The surface this nanobody covers is a patch of helices, strands and loops on Sporulation initiation phosphotransferase F from Pirellulaceae, where hydrophobic side chains lie among acidic ones. Every structure and binding outcome described here is computed, with none measured.

Target sequence: MRNSEHPIMLITDDDRAFRETMAEVFARRGFEPILAANGDEAIHVAQGTTVHVALFDFHMPERTGLESISACRSLGINIPYILLTGGLDQAIATQAESVEVFSLLEKPVSIQIVTGVVKDAMASHYPWYEAGR

Starting nanobody: EVQLVESGGGLVQAGESLRLSCAASGSYYIFLTTGWYRQPPGKQREGVAAIKLFGDTEYAESVKGRFAISKANAKNTVYLQMNSLRPEDTAVYYCKVSGFGREYWGQGTQVTVSS

This is the structural model for those sequences.
Amino acid sequence: MRNSEHPIMLITDDDRAFRETMAEVFARRGFEPILAANGDEAIHVAQGTTVHVALFDFHMPERTGLESISACRSLGINIPYILLTGGLDQAIATQAESVEVFSLLEKPVSIQIVTGVVKDAMASHYPWYEAGR
Amino acid sequence: EVQLVESGGGLVQAGESLRLSCAASGSYYIFLTTGWYRQPPGKQREGVAAIKLFGDTEYAESVKGRFAISKANAKNTVYLQMNSLRPEDTAVYYCKVSGFGREYWGQGTQVTVSS
Repeated sequence: MRNSEHPIMLITDDDRAFRETMAEVFARRGFEPILAANGDEAIHVAQGTTVHVALFDFHMPERTGLESISACRSLGINIPYILLTGGLDQAIATQAESVEVFSLLEKPVSIQIVTGVVKDAMASHYPWYEAGR
Repeated sequence: EVQLVESGGGLVQAGESLRLSCAASGSYYIFLTTGWYRQPPGKQREGVAAIKLFGDTEYAESVKGRFAISKANAKNTVYLQMNSLRPEDTAVYYCKVSGFGREYWGQGTQVTVSS
């Protein structure tokens, strides 16, 4: 008998409506979403829970999404990270590559694109993951 | 999945021009570098030109001053303008995008320059 892995997704964004929308979208797609309202919450979740993929918004109070990802990586949490930004410039792109995000997406972005990128990240990192329909 | 489609290849006489296009489809990933490579008959694939996300360009010495790479971000398309073509420019030309530890290649388009 085999147990299927259960995909656990961290969603970090200070916008409650966006966070809750993404949680509903991914819950319907077989993920267990875990929500964080800021970078510090996200880091604590990632230290205390096995997380397979993380979605971070760049623009957050106190600590950016990139600073949060960098902190997670320095703690040895090497999962695929997806960064969303409402404004992309050369500095953001350079930093995103240096912390090895899986993908960078520029808002506005459709739910279809976000779900596709998350499924790609899962498929590329976890042999047990099968992208469902 | 990212798909790259090259077009604009063909047969031309030495001294003429061609413009190659590379259209990306299949996802909305942001890539950091887009480049053109070519494989001459019986030889290894070699770099030709590259353009970075915010516009910086690089060229092989053999094509500097004759080729120009550019992009139209709204169309997700990169162009290679090839002027003053020579028989040694004969090759299959490939588009490549890269960034964040990944790369994708197009299928190639044949450019043949007769003397």

Numbering runs sequentially along each chain and follows no antibody scheme. All edits are to the binder, and each variant is compared with the parent sequence, the best design up to that point.

What happens with aspartate in place of Tyr29, leucine in place of Ile30 and glycine in place of Phe54? In CDR1, Tyr29 lies against target Phe102, Ser103 and Val117 and hydrogen-bonds to Asp120, while Ile30 touches target Leu88, Leu104 and Leu105. In CDR2, Phe54 covers target Leu88, Asp89 and Gln90.

Prediction: These edits are expected to hurt badly, and no reliable complex emerges. Losing both rings and putting an acid near target Asp120 are plausible causes.

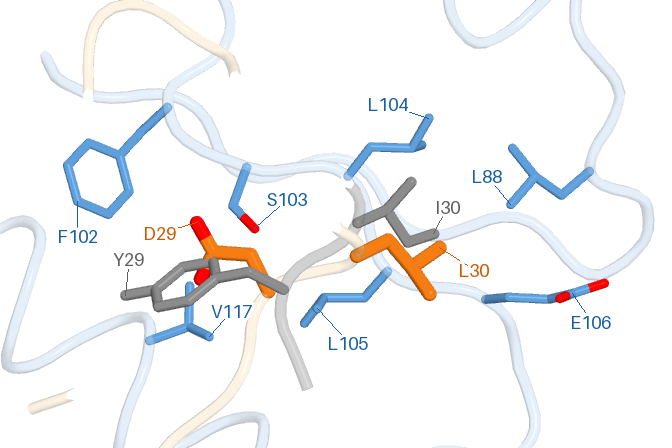
Aspartate 29 and leucine 30 near target Leu104 and Val117, with old side chains gray, new ones orange and target residues blue. Here and below, any dashes link polar atoms that lie close in one sampled model; the text counts only contacts that most of the models share.

How about arginine in place of Tyr29, tryptophan in place of Ile30 and tyrosine in place of Phe100? The CDR1 pair contacts the target around Ser103 and Leu104. Phe100, in CDR3, sits against target Ala96, Glu97, Val101 and Leu104.

Prediction: The modelled interface deteriorates sharply, leaving the binder's position uncertain. Tryptophan may be too bulky here, though any of the edits could be responsible.

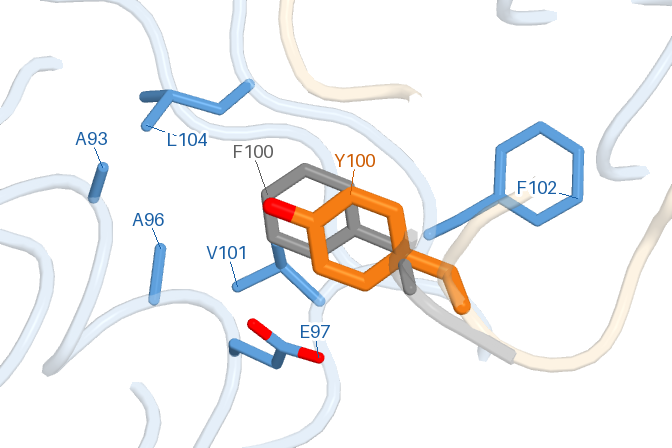
Tyrosine in place of Phe100, with target Ala96, Glu97, Val101 and Leu104.

What comes of leucine in place of Tyr28 and valine in place of Ile30? Tyr28, in CDR1, rests on target Ile113, and Ile30 on target Leu88, Leu104 and Leu105.

Prediction: The pair is predicted to be harmless, with no clear gain, so the parent sequence stays. Leu28 only grazes the target. Val30 gives up target Leu105 but forms a backbone-to-backbone hydrogen bond with Leu104, and the binder's Glu1 gains a backbone hydrogen bond to target Asp120. Gains and losses may cancel.

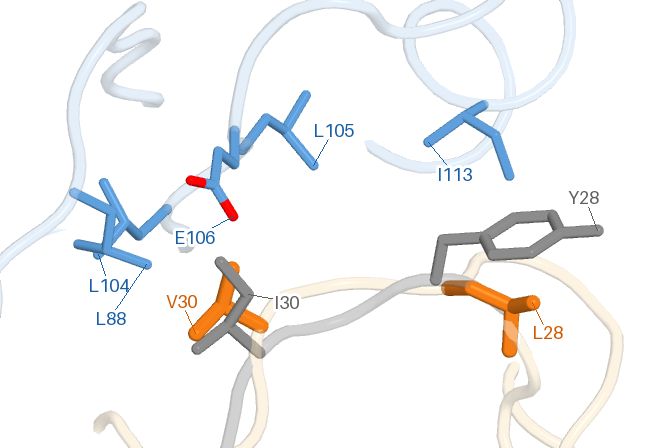
Leucine 28 and valine 30, with target Leu88, Leu104, Leu105 and Ile113.

What follows from asparagine in place of Ser27, glutamine in place of Thr34 and glutamate in place of Asp56? None of the old residues, including Ser27 in CDR1, touches the target consistently.

Prediction: The modelled interface improves, and this variant becomes the parent sequence. Asn27 meets target Gly116, hydrogen-bonding to its backbone and to Asp120, and the binder's Glu1 bond appears again. Gln34 and Glu56 make no lasting contact, so the asparagine amide is the likeliest contributor, though it is not tested alone.

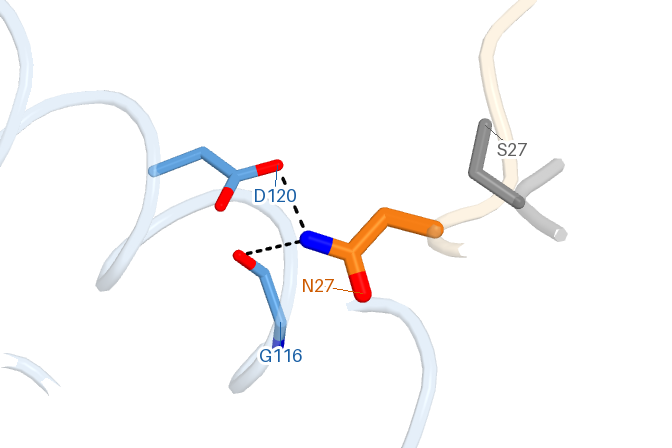
Asparagine in place of Ser27, with target Gly116 and Asp120.

What about serine in place of Asn27, phenylalanine in place of Tyr29 and isoleucine in place of Leu53? Asn27 bonds to target Gly116 and Asp120, Tyr29 also bonds to Asp120, and Leu53 in CDR2 brushes target Leu88 and Ala93.

Prediction: The combination is predicted to be very harmful. Ser27 bonds only to target Asp120, Phe29 loses steady contact, and Ile53 just skims target Leu88. Weakening neighbouring CDR1 contacts together may be the cause.

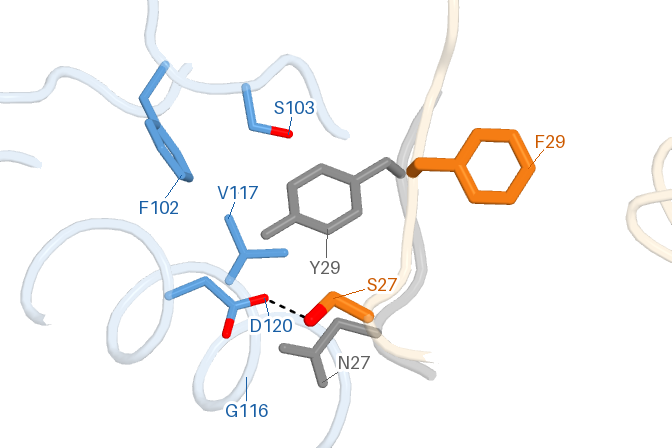
Serine 27 and phenylalanine 29, with target Ser103, Gly116, Val117 and Asp120.

What is the effect of histidine in place of Asn27, methionine in place of Tyr28, phenylalanine in place of Tyr29 and valine in place of Ile30? In this parent, the old residues meet target Gly116 and Asp120 (Asn27), Ile113 (Tyr28), Phe102, Ser103, Val117 and Asp120 (Tyr29), and Leu104 through Glu106 (Ile30).

Prediction: This set is expected to help and is carried forward. His27 keeps asparagine's hydrogen bonds and adds target Val117, Met28 touches lightly, and Phe29 rests on target Ser103. Val30 contacts target Leu88, Leu104 and Leu105 and pairs with the Leu104 backbone. Elsewhere, binder Leu53 settles on target Leu88, and binder Arg102 bonds to target Ser103. The loop may fit better as a whole, and the hydroxyl of Tyr29 appears dispensable in this setting.

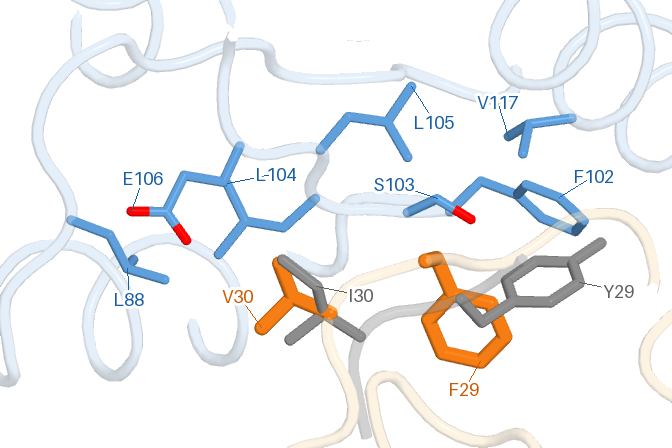
Phenylalanine 29 and valine 30, with target Leu88, Ser103, Leu104 and Leu105.

How does the design fare with arginine in place of Phe29 and proline in place of Phe54? These rings cover target Ser103 and the target's Leu88 to Gln90 stretch, respectively.

Prediction: The modelled interface deteriorates greatly. Arg29 lies on target Ile113, and Pro54 retains only Gln90. Binder Leu53 gains target Ala93, but His27 and Val30 lose their hydrogen bonds to the target backbone, suggesting that CDR1 has shifted.

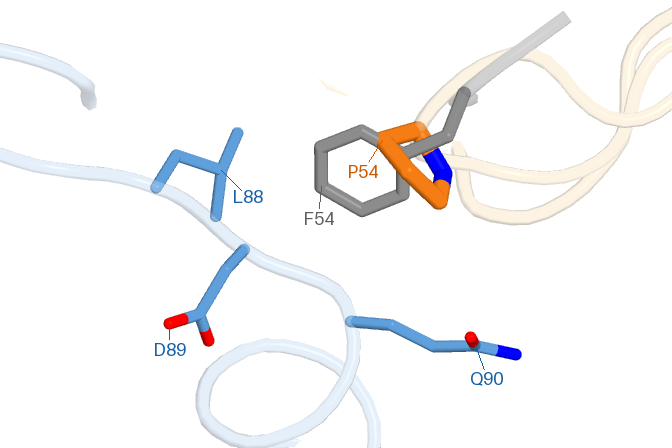
Proline in place of Phe54, with target Leu88, Asp89 and Gln90.

What happens with aspartate in place of Phe54 and serine in place of Phe100? The first ring lies on target Leu88 to Gln90, the second on target Ala96, Glu97, Val101 and Leu104.

Prediction: The edits are expected to hurt severely, and the complex cannot be modelled with confidence. Small polar groups probably cannot replace this hydrophobic packing, and Asp54 could repel target Asp89.

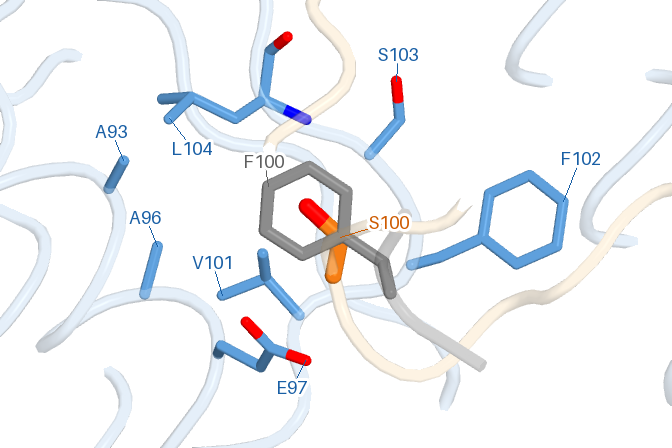
Serine in place of Phe100, with target Ala96, Glu97, Val101 and Leu104.

What comes of leucine in place of both Phe29 and Val30, phenylalanine in place of Leu32 and threonine in place of Phe54? Phe29 and Val30 lie along the target's Ser103 to Leu105 strand, Leu32 in CDR1 touches target Glu97, and Phe54 covers target Leu88 to Gln90.

Prediction: This variant is predicted to be very harmful, with no dependable binding arrangement. The edits are mostly hydrophobic, so shape may matter as much as greasiness.

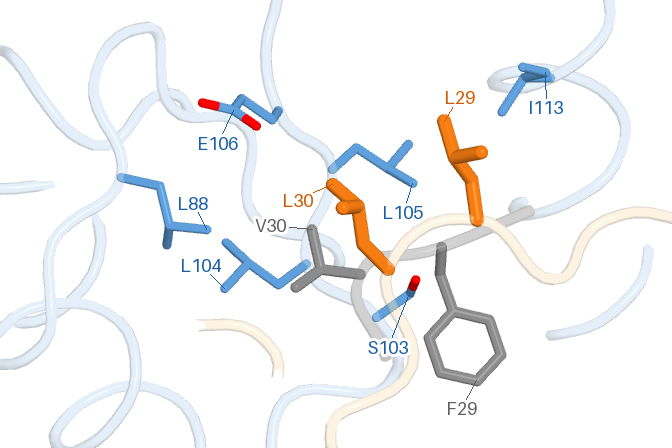
Leucines at 29 and 30, with target Leu88, Ser103, Leu104 and Leu105.

How about tyrosine in place of Phe29, isoleucine in place of Val30 and phenylalanine in place of Leu53? Phe29 touches target Ser103, Val30 pairs with the target Leu104 backbone, and both Val30 and Leu53 contact target Leu88.

Prediction: The modelled interface deteriorates markedly. Tyr29 regains its bond to target Asp120, and Phe53 stays on target Leu88. However, Ile30 lacks the backbone pairing, and the bonds from His27 to target Gly116 and from binder Arg102 to target Ser103 disappear. Since Tyr29 and Ile30 serve in earlier parents, the trouble may lie in their new context or in Phe53.

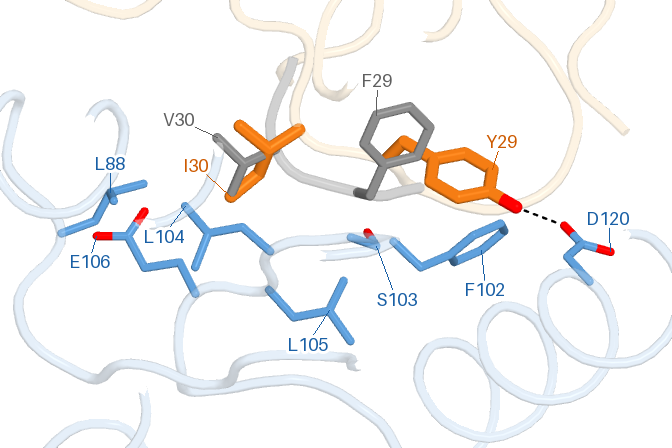
Tyrosine 29 and isoleucine 30, with target Ser103, Leu104, Leu105 and Asp120.

What follows from tyrosine in place of Met28, isoleucine in place of Phe29 and tyrosine in place of Arg102? Met28 grazes target Leu105, Ile113 and Val117, and Phe29 rests on target Ser103. Arg102, in CDR3, lies against target Phe102 and hydrogen-bonds to its backbone and to Ser103.

Prediction: These edits are expected to hurt a great deal, and no trustworthy complex forms. Tyr28 is present in earlier parents, so losing the ring at 29 or arginine's hydrogen-bond donors seems more likely to blame.

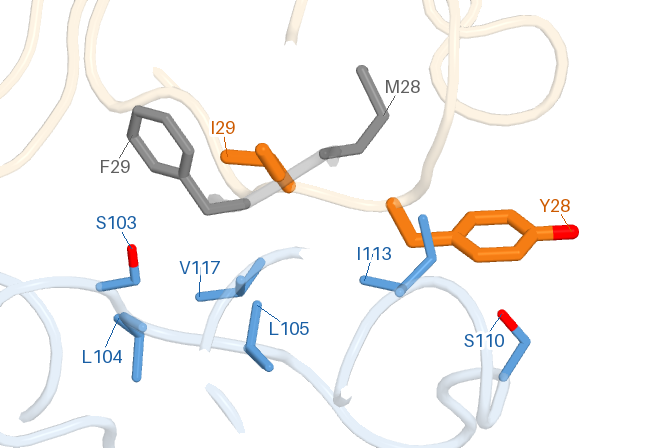
Tyrosine 28 and isoleucine 29, overlaid on the parent's pose, with target Ser103, Leu105 and Ile113.

What is the effect of asparagine in place of His27 and leucine in place of Met28? His27 touches target Gly116, Val117 and Asp120, bonding to the first and last, while Met28 brushes target Leu105, Ile113 and Val117.

Prediction: The pair is predicted to be helpful and enters the parent sequence. Asn27 reproduces histidine's contacts, and Leu28 skims target Leu105 and Ile113. The contacts change too little to explain the gain.

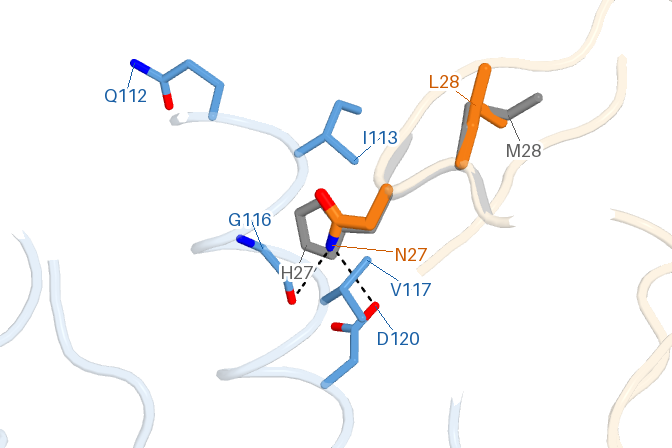
Asparagine 27 and leucine 28, with target Ile113, Gly116, Val117 and Asp120.

What about alanine in place of Asn27, proline in place of Leu32, glycine in place of Phe54 and leucine in place of Phe100? Asn27 bonds to target Gly116 and Asp120, Leu32 and Phe100 share target Glu97, and Phe54 covers target Leu88 to Gln90.

Prediction: The modelled interface deteriorates drastically, with no convincing placement of the binder. Contacts are probably stripped from all three CDRs at once, and proline may also distort CDR1.

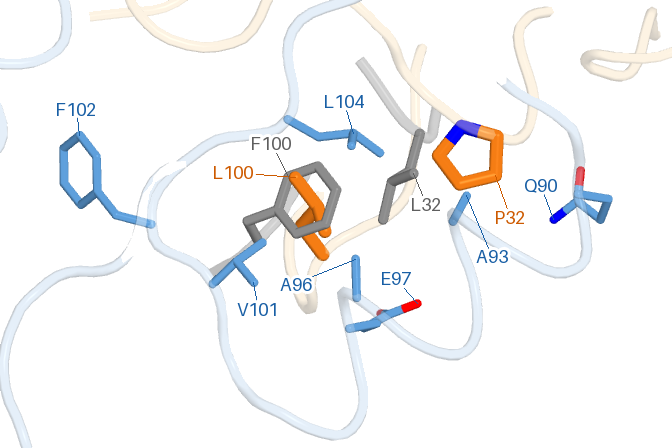
Proline 32 and leucine 100, with target Ala96, Glu97, Val101 and Leu104.

How does the design fare with serine in place of Asn27, tyrosine in place of both Leu28 and Phe29, and phenylalanine in place of Val30? The old residues run from target Gly116 and Asp120, past Ile113 and Ser103, to the backbone pairing at Leu104.

Prediction: The set is expected to hurt heavily. Ser27 keeps the hydrogen bonds, Tyr28 lies on target Ile113, and Tyr29 bonds to target Asp120. Phe30 loses the backbone pairing and target Leu105, while binder Leu53 leaves target Leu88 and binder Arg102 loses its bond to target Ser103. A ring at 30 may hold the loop away from the strand.

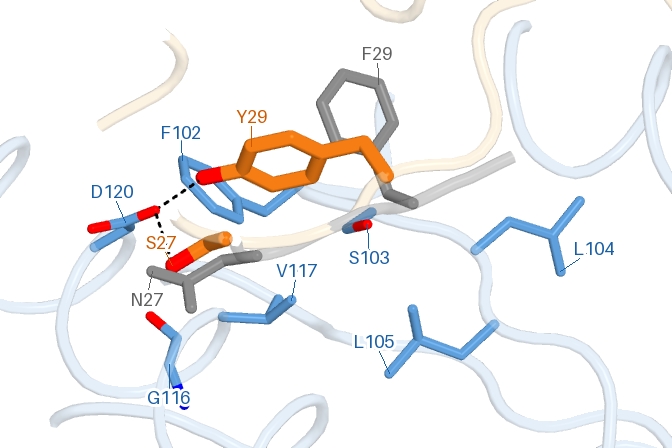
Serine 27 and tyrosine 29, with target Phe102, Ser103, Gly116 and Asp120.

What happens with valine in place of Phe54 and tyrosine in place of Phe100? Phe54 spans target Leu88 to Gln90, and Phe100 meets target Ala96, Glu97, Val101 and Leu104.

Prediction: The pair is predicted to be strongly harmful. Val54 reaches only target Gln90, whereas Tyr100 keeps the same neighbours. Lost packing at 54 is the visible explanation, though an added hydroxyl in a largely hydrophobic site could also cost something.

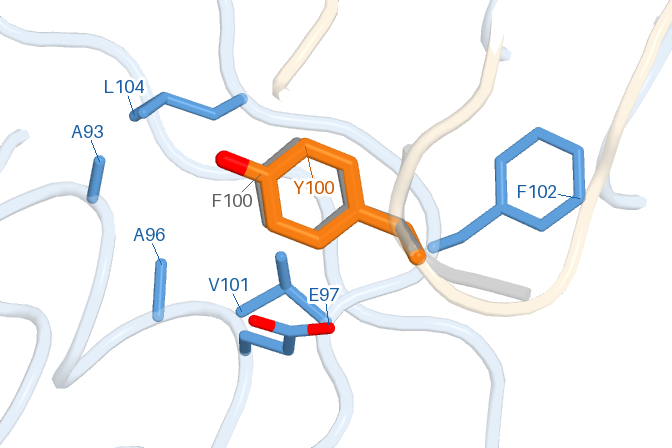
Tyrosine in place of Phe100, with target Ala96, Glu97, Val101 and Leu104.

What comes of isoleucine in place of Leu28, glutamate in place of Leu32, tyrosine in place of Phe100 and lysine in place of Arg102? Leu28 grazes target Leu105 and Ile113, Leu32 and Phe100 touch target Glu97, and Arg102 bonds to target Phe102 and Ser103.

Prediction: The modelled interface deteriorates steeply, and the binding position becomes uncertain. Glu32 could repel target Glu97, and lysine may not reproduce arginine's hydrogen bonds.

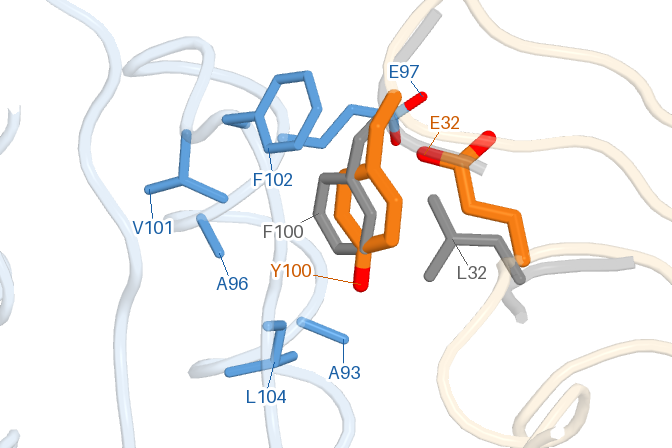
Glutamate 32 and tyrosine 100, overlaid on the parent's pose, with target Ala96, Glu97 and Val101.

The best design overall carries Asn27, Leu28, Phe29, Val30, Gln34 and Glu56. It is predicted to bind far better than the start, and its interface is modelled with confidence.

Final nanobody: EVQLVESGGGLVQAGESLRLSCAASGNLFVFLTQGWYRQPPGKQREGVAAIKLFGETEYAESVKGRFAISKANAKNTVYLQMNSLRPEDTAVYYCKVSGFGREYWGQGTQVTVSS

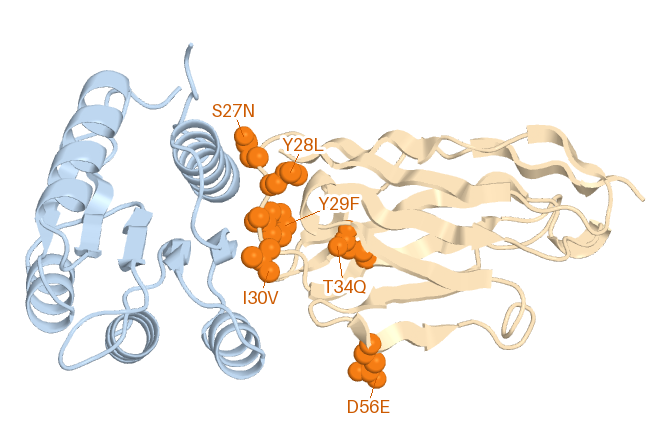
The final complex, with the target pale blue, the binder pale orange and side chains that differ from the start as orange spheres.

What does this target want from a binder? Edits always come in groups, so preferences at single positions are inferences. In CDR1, the predictions favor asparagine or histidine at 27 to hydrogen-bond with target Gly116 and Asp120, an aromatic ring at 29 over target Ser103, and a compact valine at 30 that allows backbone pairing with target Leu104. Position 28 makes little contact and accepts leucine, methionine or tyrosine.

They also favor keeping the binder's leucines at 32 and 53, against target Glu97 and Leu88, its phenylalanines at 54 and 100, on the target's Leu88 loop and Ala96 to Leu104 patch, and its arginine at 102 for hydrogen bonds to target Phe102 and Ser103. They disfavor variants that replace either of those phenylalanines, put leucine or a ring at 30, remove the ring at 29, or bring acidic side chains toward target Asp89, Glu97 or Asp120.